# Side-chain changes in a minibinder against a DUF2383 protein

The target was a DUF2383 domain-containing protein from Bacillaceae, possibly one domain of a longer chain. Its site was largely helical, with nonpolar side chains bordered by charged ones.

Target sequence: MENTVKELNEFLKGHYMAIHGYESLIQHIDNDEVKNAFQSIQQNHKEHASKVAERIQDIGGEPLDGVGVVGSIVETFNNFKDAKMTDEDLINKACEAEDRGIAMSEEVVRGDLDNESLQLIKSILTEDRLHVSELHKLKERH

Starting minibinder, 81 residues: SSEAEEVLDFLLNEIKEILDELKEMKDNGDLDEMEALAAEALEEIYKEFEEMKKNGDFSPGTFYDFFQVYEFLDFVRDLIN

Co-folded model of the target and the binder:
């Protein structure tokens, strides 16, 4: 149970990082079609984060509320980097970040989770993989 | 865990090496504004990682932090090349 809370919080932190990462991308993207896609994906990550946080509460844990101090420092710098990127660069960054997040989340799935938590994460990952497919289509049009 | 401690030690050494280089650049008058900001960020990250090492307590998502810092170090290295 305590290990389950730790695994779910690791998964939750990845979603907070995605939410913040997409906020920076949205603020710097010029193309409206891409901006709308980023907004839609960000909203889906927010929904996933809410579900994972609720699951953590249901099993008696305390959900993380953000990315932490180190994450916040790095995110500030990433905002500077994003301001200097082209739309093509921003789309590529989103693709790479989603691929990496999925790979890290697959390690959580291999962990020792109860069945209900495992099914939640698997359902979320299915949607996250659709985001990767959508981003690749955007990348091809650019 | 033993893996987390090894990665942390590696990152602490890498951060220290870059901070030493940035300090030398500052002393020579060669530090621009972006490099100065990077130095401040790395000093704060170093303090956080030193505390983590001292306490031996790795929070959930520590490997996300390690990866972010690793990428940040690559960025700073390109900046000062």
């Amino acid at each position: 149970m305590e290990n389950t809370v730790k695994e779910l919080n690791e998964f939750l932190k990845g979603h907070y990082m995605a939410i913040h990462g997409y906020e920076s991308l949205i603020q710097h993207i010029d193309n409206d079609e891409v901006k709308n896609a980023f907004q839609s994906i960000q909203q889906n990550h927010k929904e996933h984060a809410s579900k994972v946080a609720e699951r953590i509460q249901d099993i008696g844990g305390e959900p993380l509320d953000g990315v932490g101090v180190v994450g916040s420092i790095v995110e500030t710098f990433n905002n500077f980097k994003d301001a200097k990127m082209t739309d093509e660069d921003l789309i590529n960054k989103a693709c790479e970040a989603e691929d990496r997040g999925i790979a890290m989340s697959e390690e959580v799935v291999r962990g020792d989770l109860d069945n209900e938590s495992l099914q939640l994460i698997k359902s979320i990952l299915t949607e996250d993989r659709l985001h990767v497919s959508e981003l690749h289509k955007l990348k091809e049009r650019h | 865990s033993s893996e987390a401690e090894e990665v942390l030690d590696f990152l602490l050494n890498e951060i220290k090496e870059i901070l030493d280089e940035l300090k030398e650049m500052k002393d020579n008058g060669d530090l621009d504004e972006m490099e100065a900001l990077a130095a401040e960020a790395l000093e704060e990250i170093y303090k956080e990682f030193e505390e983590m090492k001292k306490n031996g307590d790795f929070s959930p998502g520590t490997f996300y932090d390690f990866f972010q810092v690793y990428e940040f170090l690559d960025f700073v290295r390109d900046l000062i090349n």

All structures and binding effects here were computed, and none was measured experimentally.

Binder helix 2 initially lay along a nonpolar ridge formed by target V69, V70, I73, F77 and F80. Helix 3 covered target M17 and M104 and formed salt bridges with target K13 and R100. Each trial altered the best design so far, called the baseline. Below, residues belong to the binder unless identified as the target's.

## The start of helix 3 and the face of helix 2

Trial 1 made Y64→E and D65→E, for a large predicted loss. In helix 3, Y64 had rested against target E10, G14, M17 and M104. Glutamate kept only target M17 and added a salt bridge to target R100, while E65 preserved the bridge to target K13. A new charge pair probably could not replace a ring covering nonpolar surface, though neither change was tested alone.

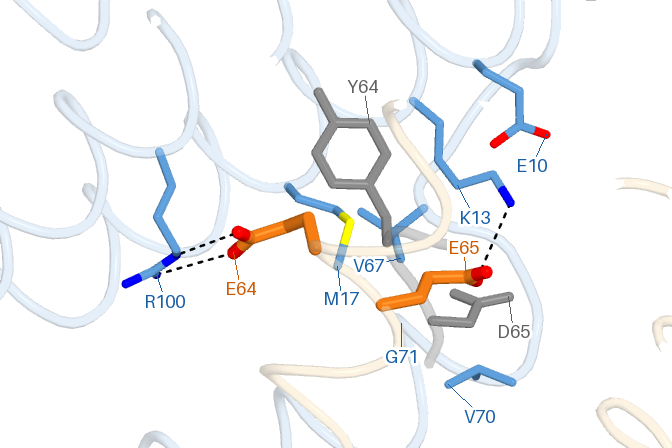
Y64→E and D65→E near target E10, K13, M17 and R100, with old side chains gray, new ones orange and target residues blue. In every panel, a dashed line is a polar contact in that particular model; some don't hold up in repeat predictions, and the text doesn't count them.

In trial 2, M34→Y and F49→M were predicted to weaken binding. Both sat in helix 2. M34 had reached target F77 and F80, but tyrosine met only the former, and M49 lost the contact F49 had made with target V70. Reduced packing at either end of the ridge may have been responsible.

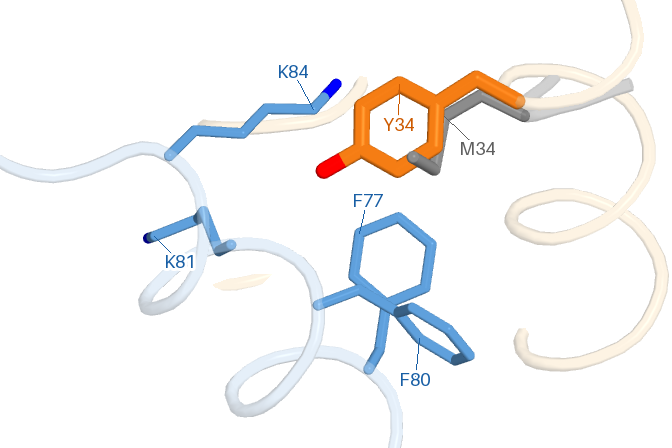
M34→Y beside target F77, F80, K81 and K84.

Trial 3, A38→I with Y64→S, was computed to be unfavorable. Position 38 in helix 2 still touched target F77. Serine hydrogen-bonded to target E10 and met target K13 but gave up target G14, M17 and M104, again suggesting that polar contacts were a poor exchange for the ring.

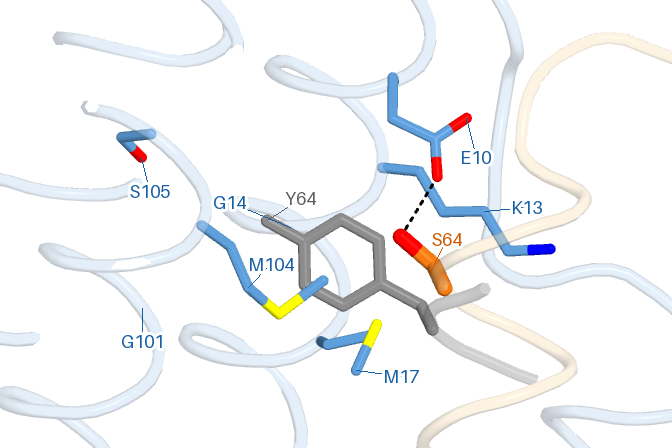
Y64→S among target E10, K13, G14, M17 and M104.

Trial 4 introduced P60→M and G61→Y and gave a predicted loss. In the loop before helix 3, proline had lain against target K6 and N9, whereas methionine only grazed the target. Y61 gained target V70 as D65 lost it. Proline's rigidity and glycine's flexibility often shape loops, so the cost may have been in the backbone.

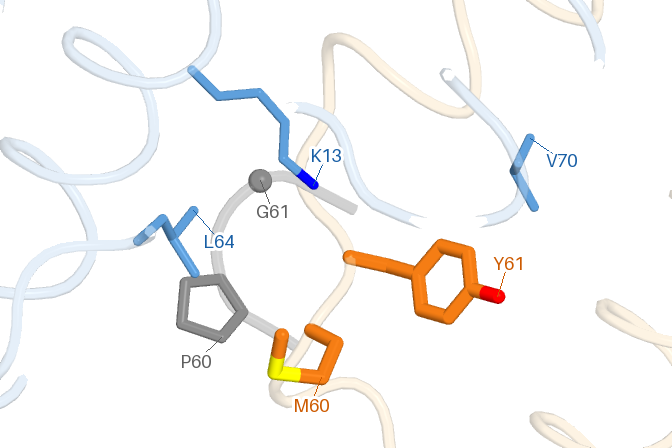
P60→M and G61→Y near target K13, L64 and V70, with the old binder overlaid on the new pose.

In trial 5, L37→I and Y64→F left predicted binding about the same. I37 in helix 2 reached target F77 and F80, where leucine had made little contact. Phenylalanine retained target G14, M17 and M104, suggesting that the ring mattered more than its hydroxyl. The starting design remained the baseline.

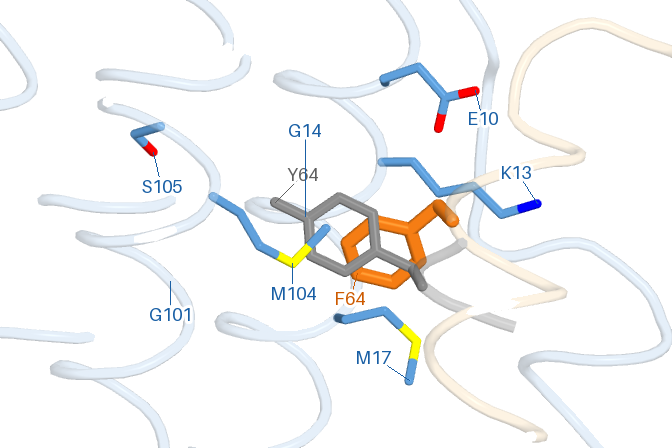
Y64→F among target E10, K13, G14, M17 and M104.

## Helix 3 and the target's methionine patch

Trial 6 combined M34→L with E71→F and was predicted to strengthen binding. Leucine kept methionine's contacts with target F77 and F80. F71 traded a salt bridge with target R100 for packing against that arginine and target M104. Arginine offers a flat head and a hydrocarbon stem that can suit a ring, but either change could have supplied the benefit. Both entered the baseline.

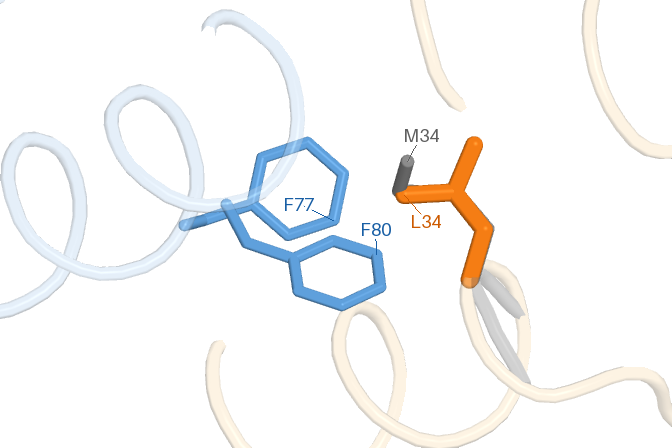
M34→L beside target F77 and F80, with the old binder overlaid on the new pose.

Trial 7, E44→K with Q68→F, was computed to be strongly unfavorable. Position 44 in helix 2 still touched target I73, position 68 still touched target M17 and V74, and F72 gained target V74. These contacts did not explain the result, and the charge reversal could not be separated from the added ring.

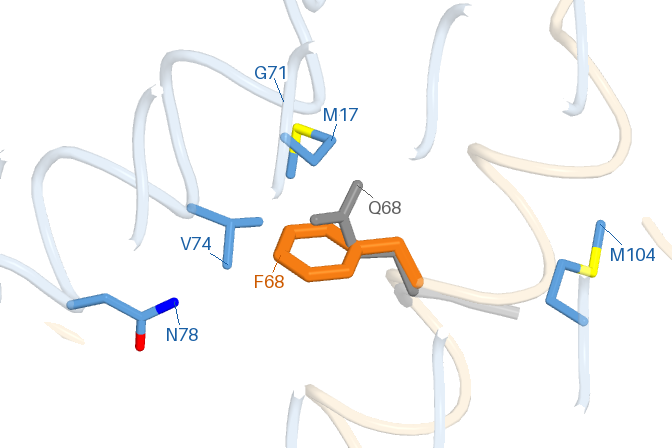
Q68→F near target M17, G71, V74 and M104.

Y64→V and D65→G, in trial 8, brought a large predicted loss. The binder could not be placed reliably, so its new contacts were unknown. Removing both the ring and the carboxylate that paired with target K13 plausibly hurt, and glycine may also have destabilized the helix.

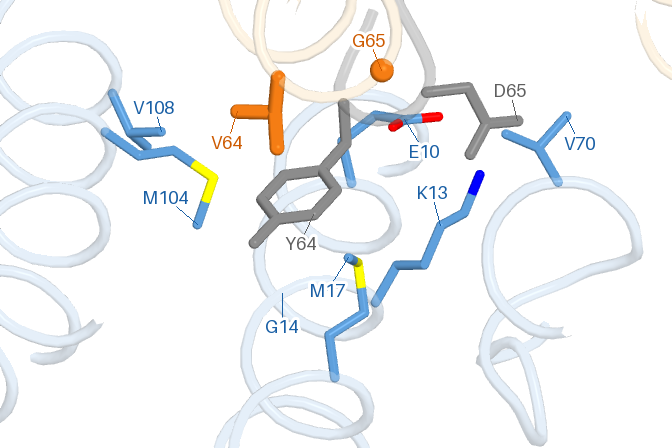
Y64→V and D65→G with target E10, K13, M17, V70 and M104.

Trial 9 paired Q68→F with F75→D and was computed to be favorable. F68 kept target M17 and V74 and this time also reached target G71 and M104. D75 gave up packing against target F77 and K81 for a salt bridge to target R100, whose earlier partner had been E71. Both changes were carried forward. Because trial 7 also contained F68, the contrast pointed to the accompanying changes: K44 may have been harmful, D75 helpful, or both.

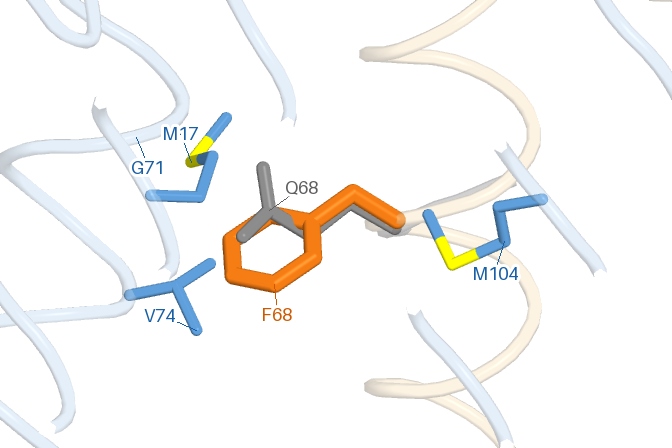
Q68→F among target M17, G71, V74 and M104.

In trial 10, D65→N and F68→L were predicted to weaken binding. Neutral asparagine reduced the salt bridge with target K13 to a hydrogen bond. Leucine picked up target V70 but lost target G71 and M104. The missing charge, the shorter reach or both could account for the result.

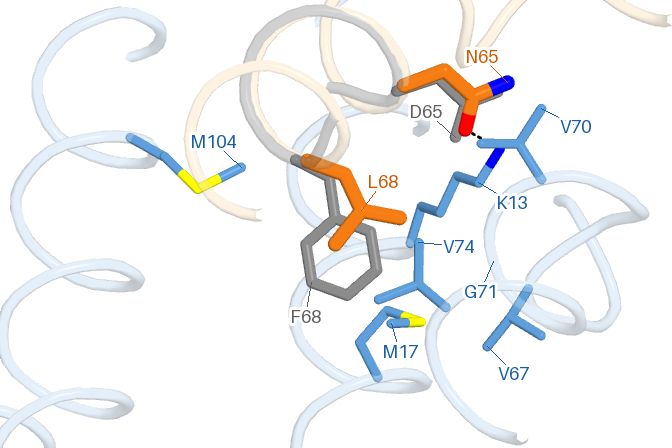
D65→N and F68→L near target K13, M17, V70, V74 and M104.

## Helix 2 along the nonpolar ridge

Trial 11 made A41→V and F49→Y, with a predicted loss. The old residues had only brushed the ridge, while V41 packed against target I73 and F77 and Y49 against target V70. The added contacts did not explain the loss, a reminder that touching more surface need not mean fitting better.

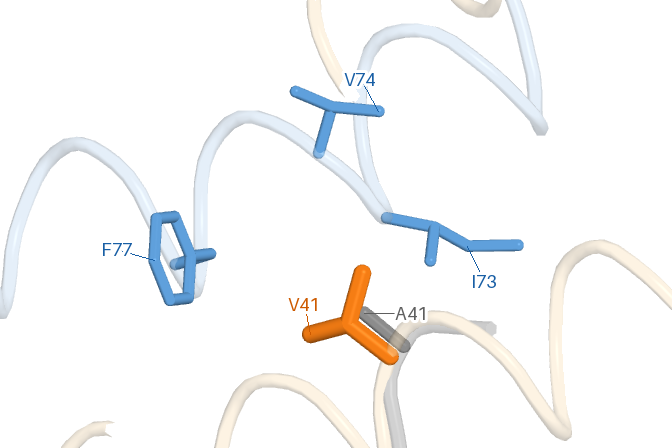
A41→V beside target I73, V74 and F77.

A38→V and E48→G were computed to be strongly unfavorable in trial 12. Valine still met target F77, but L34 lost target F77 and K81, and G48 lost glutamate's contact with target V69. The branched valine may have pushed its neighbors off the ridge, while glycine may have loosened the helix.

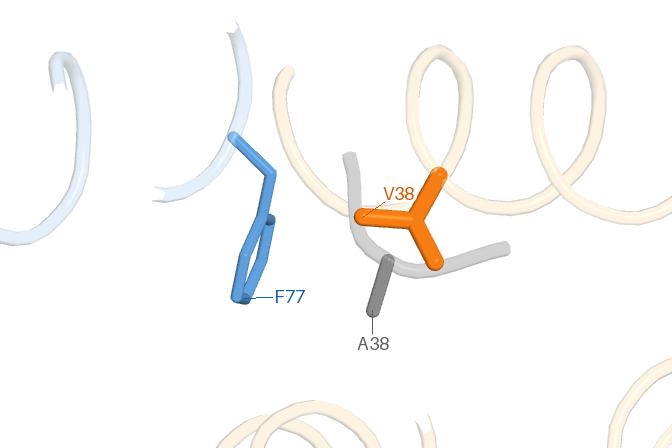
A38→V beside target F77.

Trial 13 tested A38→R with I45→Y and produced a large predicted loss. A38 had sat against target F77 and I45 against target I73, but no dependable arrangement emerged for the variant. Larger, more polar side chains may have been hard to accommodate against this ridge.

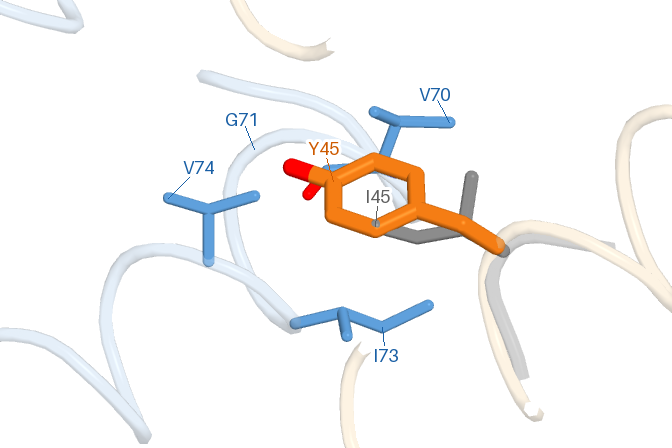
I45→Y near target V70, G71, I73 and V74, with the variant overlaid on the earlier design's pose.

## Both helices and the rim of the site

In trial 14, Y64→I and D65→F were predicted to weaken binding greatly. Of tyrosine's broad footprint, isoleucine kept only target M104, and F65 touched target V70 without bridging to target K13. The binder shifted, and D57 formed a salt bridge with target K6. Nonpolar character alone apparently could not replace the original ring and charge.

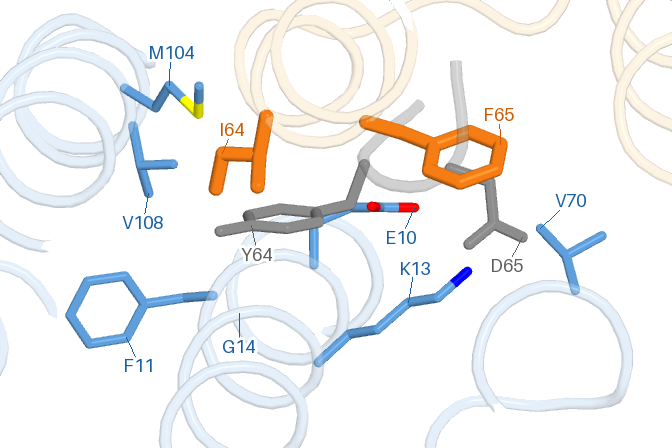
Y64→I and D65→F near target E10, K13, V70 and M104.

Trial 15, L34→I with A38→V, gave a large predicted loss. I34 kept target F80 but lost target F77 and K81. V38 stayed against target F77, while E33 and L37 lost their contacts with the ridge. Both new side chains branch close to the backbone, which may have hindered close packing here.

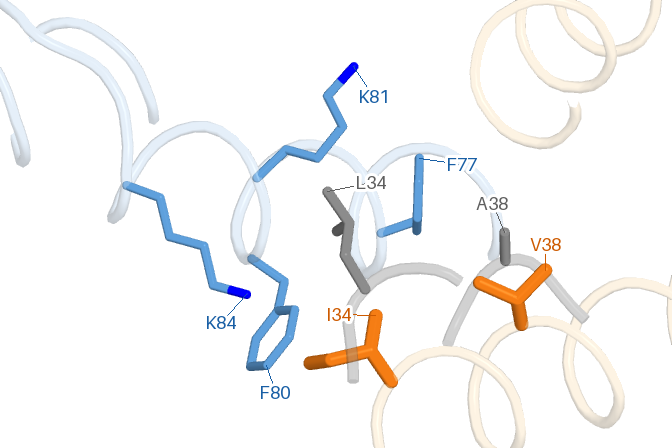
L34→I and A38→V beside target F77, F80, K81 and K84.

E33→D and F71→Y were computed to be roughly neutral in trial 16 and were not kept. The shorter D33 in helix 2 largely withdrew from target F80, while Y71 preserved packing against target R100 and M104. The added hydroxyl appeared to be tolerated.

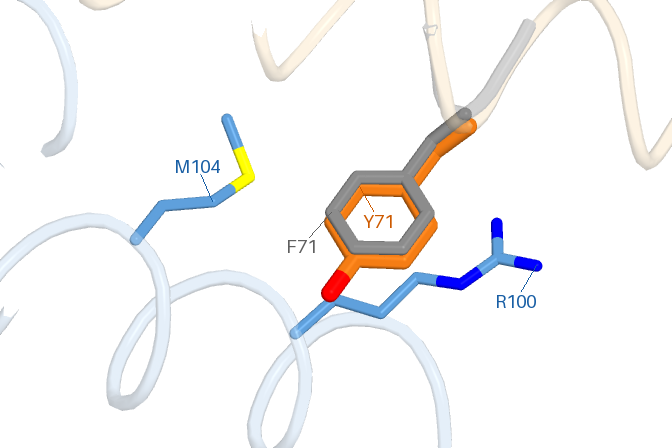
F71→Y beside target R100 and M104.

Trial 17 combined E44→L with F49→Y and was computed to be unfavorable. Leucine touched target I73 as glutamate had, and tyrosine made fuller contact with target V70, so the contacts offered no clear cause. Y49 had also appeared in trial 11, making it a suspect, though it was never isolated.

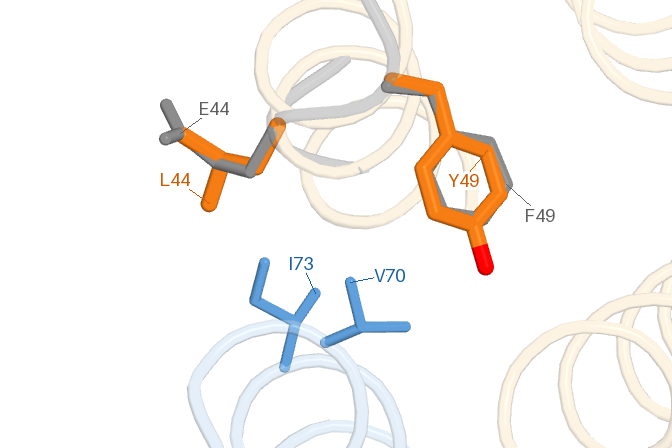
E44→L and F49→Y near target V70 and I73.

## The whole interface

The best design came from trial 9. It carried M34→L, Q68→F, E71→F and F75→D, with a confidently modelled interface and a large predicted gain over the start.

Final sequence: SSEAEEVLDFLLNEIKEILDELKEMKDNGDLDELEALAAEALEEIYKEFEEMKKNGDFSPGTFYDFFFVYFFLDDVRDLIN

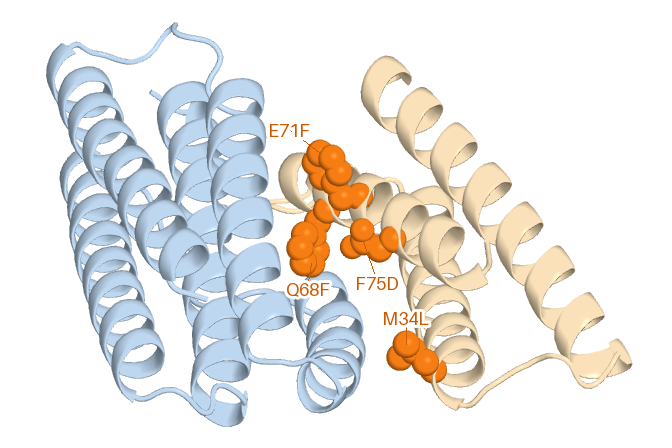
The final complex, with the target pale blue, the binder pale orange and side chains that differ from the start as orange spheres.

The predictions favored an aromatic face on helix 3, with rings at 64, 68 and 71 over the patch around target M17 and M104. Either phenylalanine or tyrosine appeared acceptable at 64 and 71. Aspartates at 65 and 75 flanked this face, pairing with target K13 and R100. Along the ridge, the favored helix 2 had leucine at 34, a small alanine at 38 and isoleucine at 45, and it retained E44, E48 and F49.

The predictions disfavored designs that removed the ring at 64 or the charge at 65, enlarged 38, put glycine into the helices, or replaced the loop's proline and glycine. Since every trial changed two residues, these preferences were better supported for combinations than for any single position.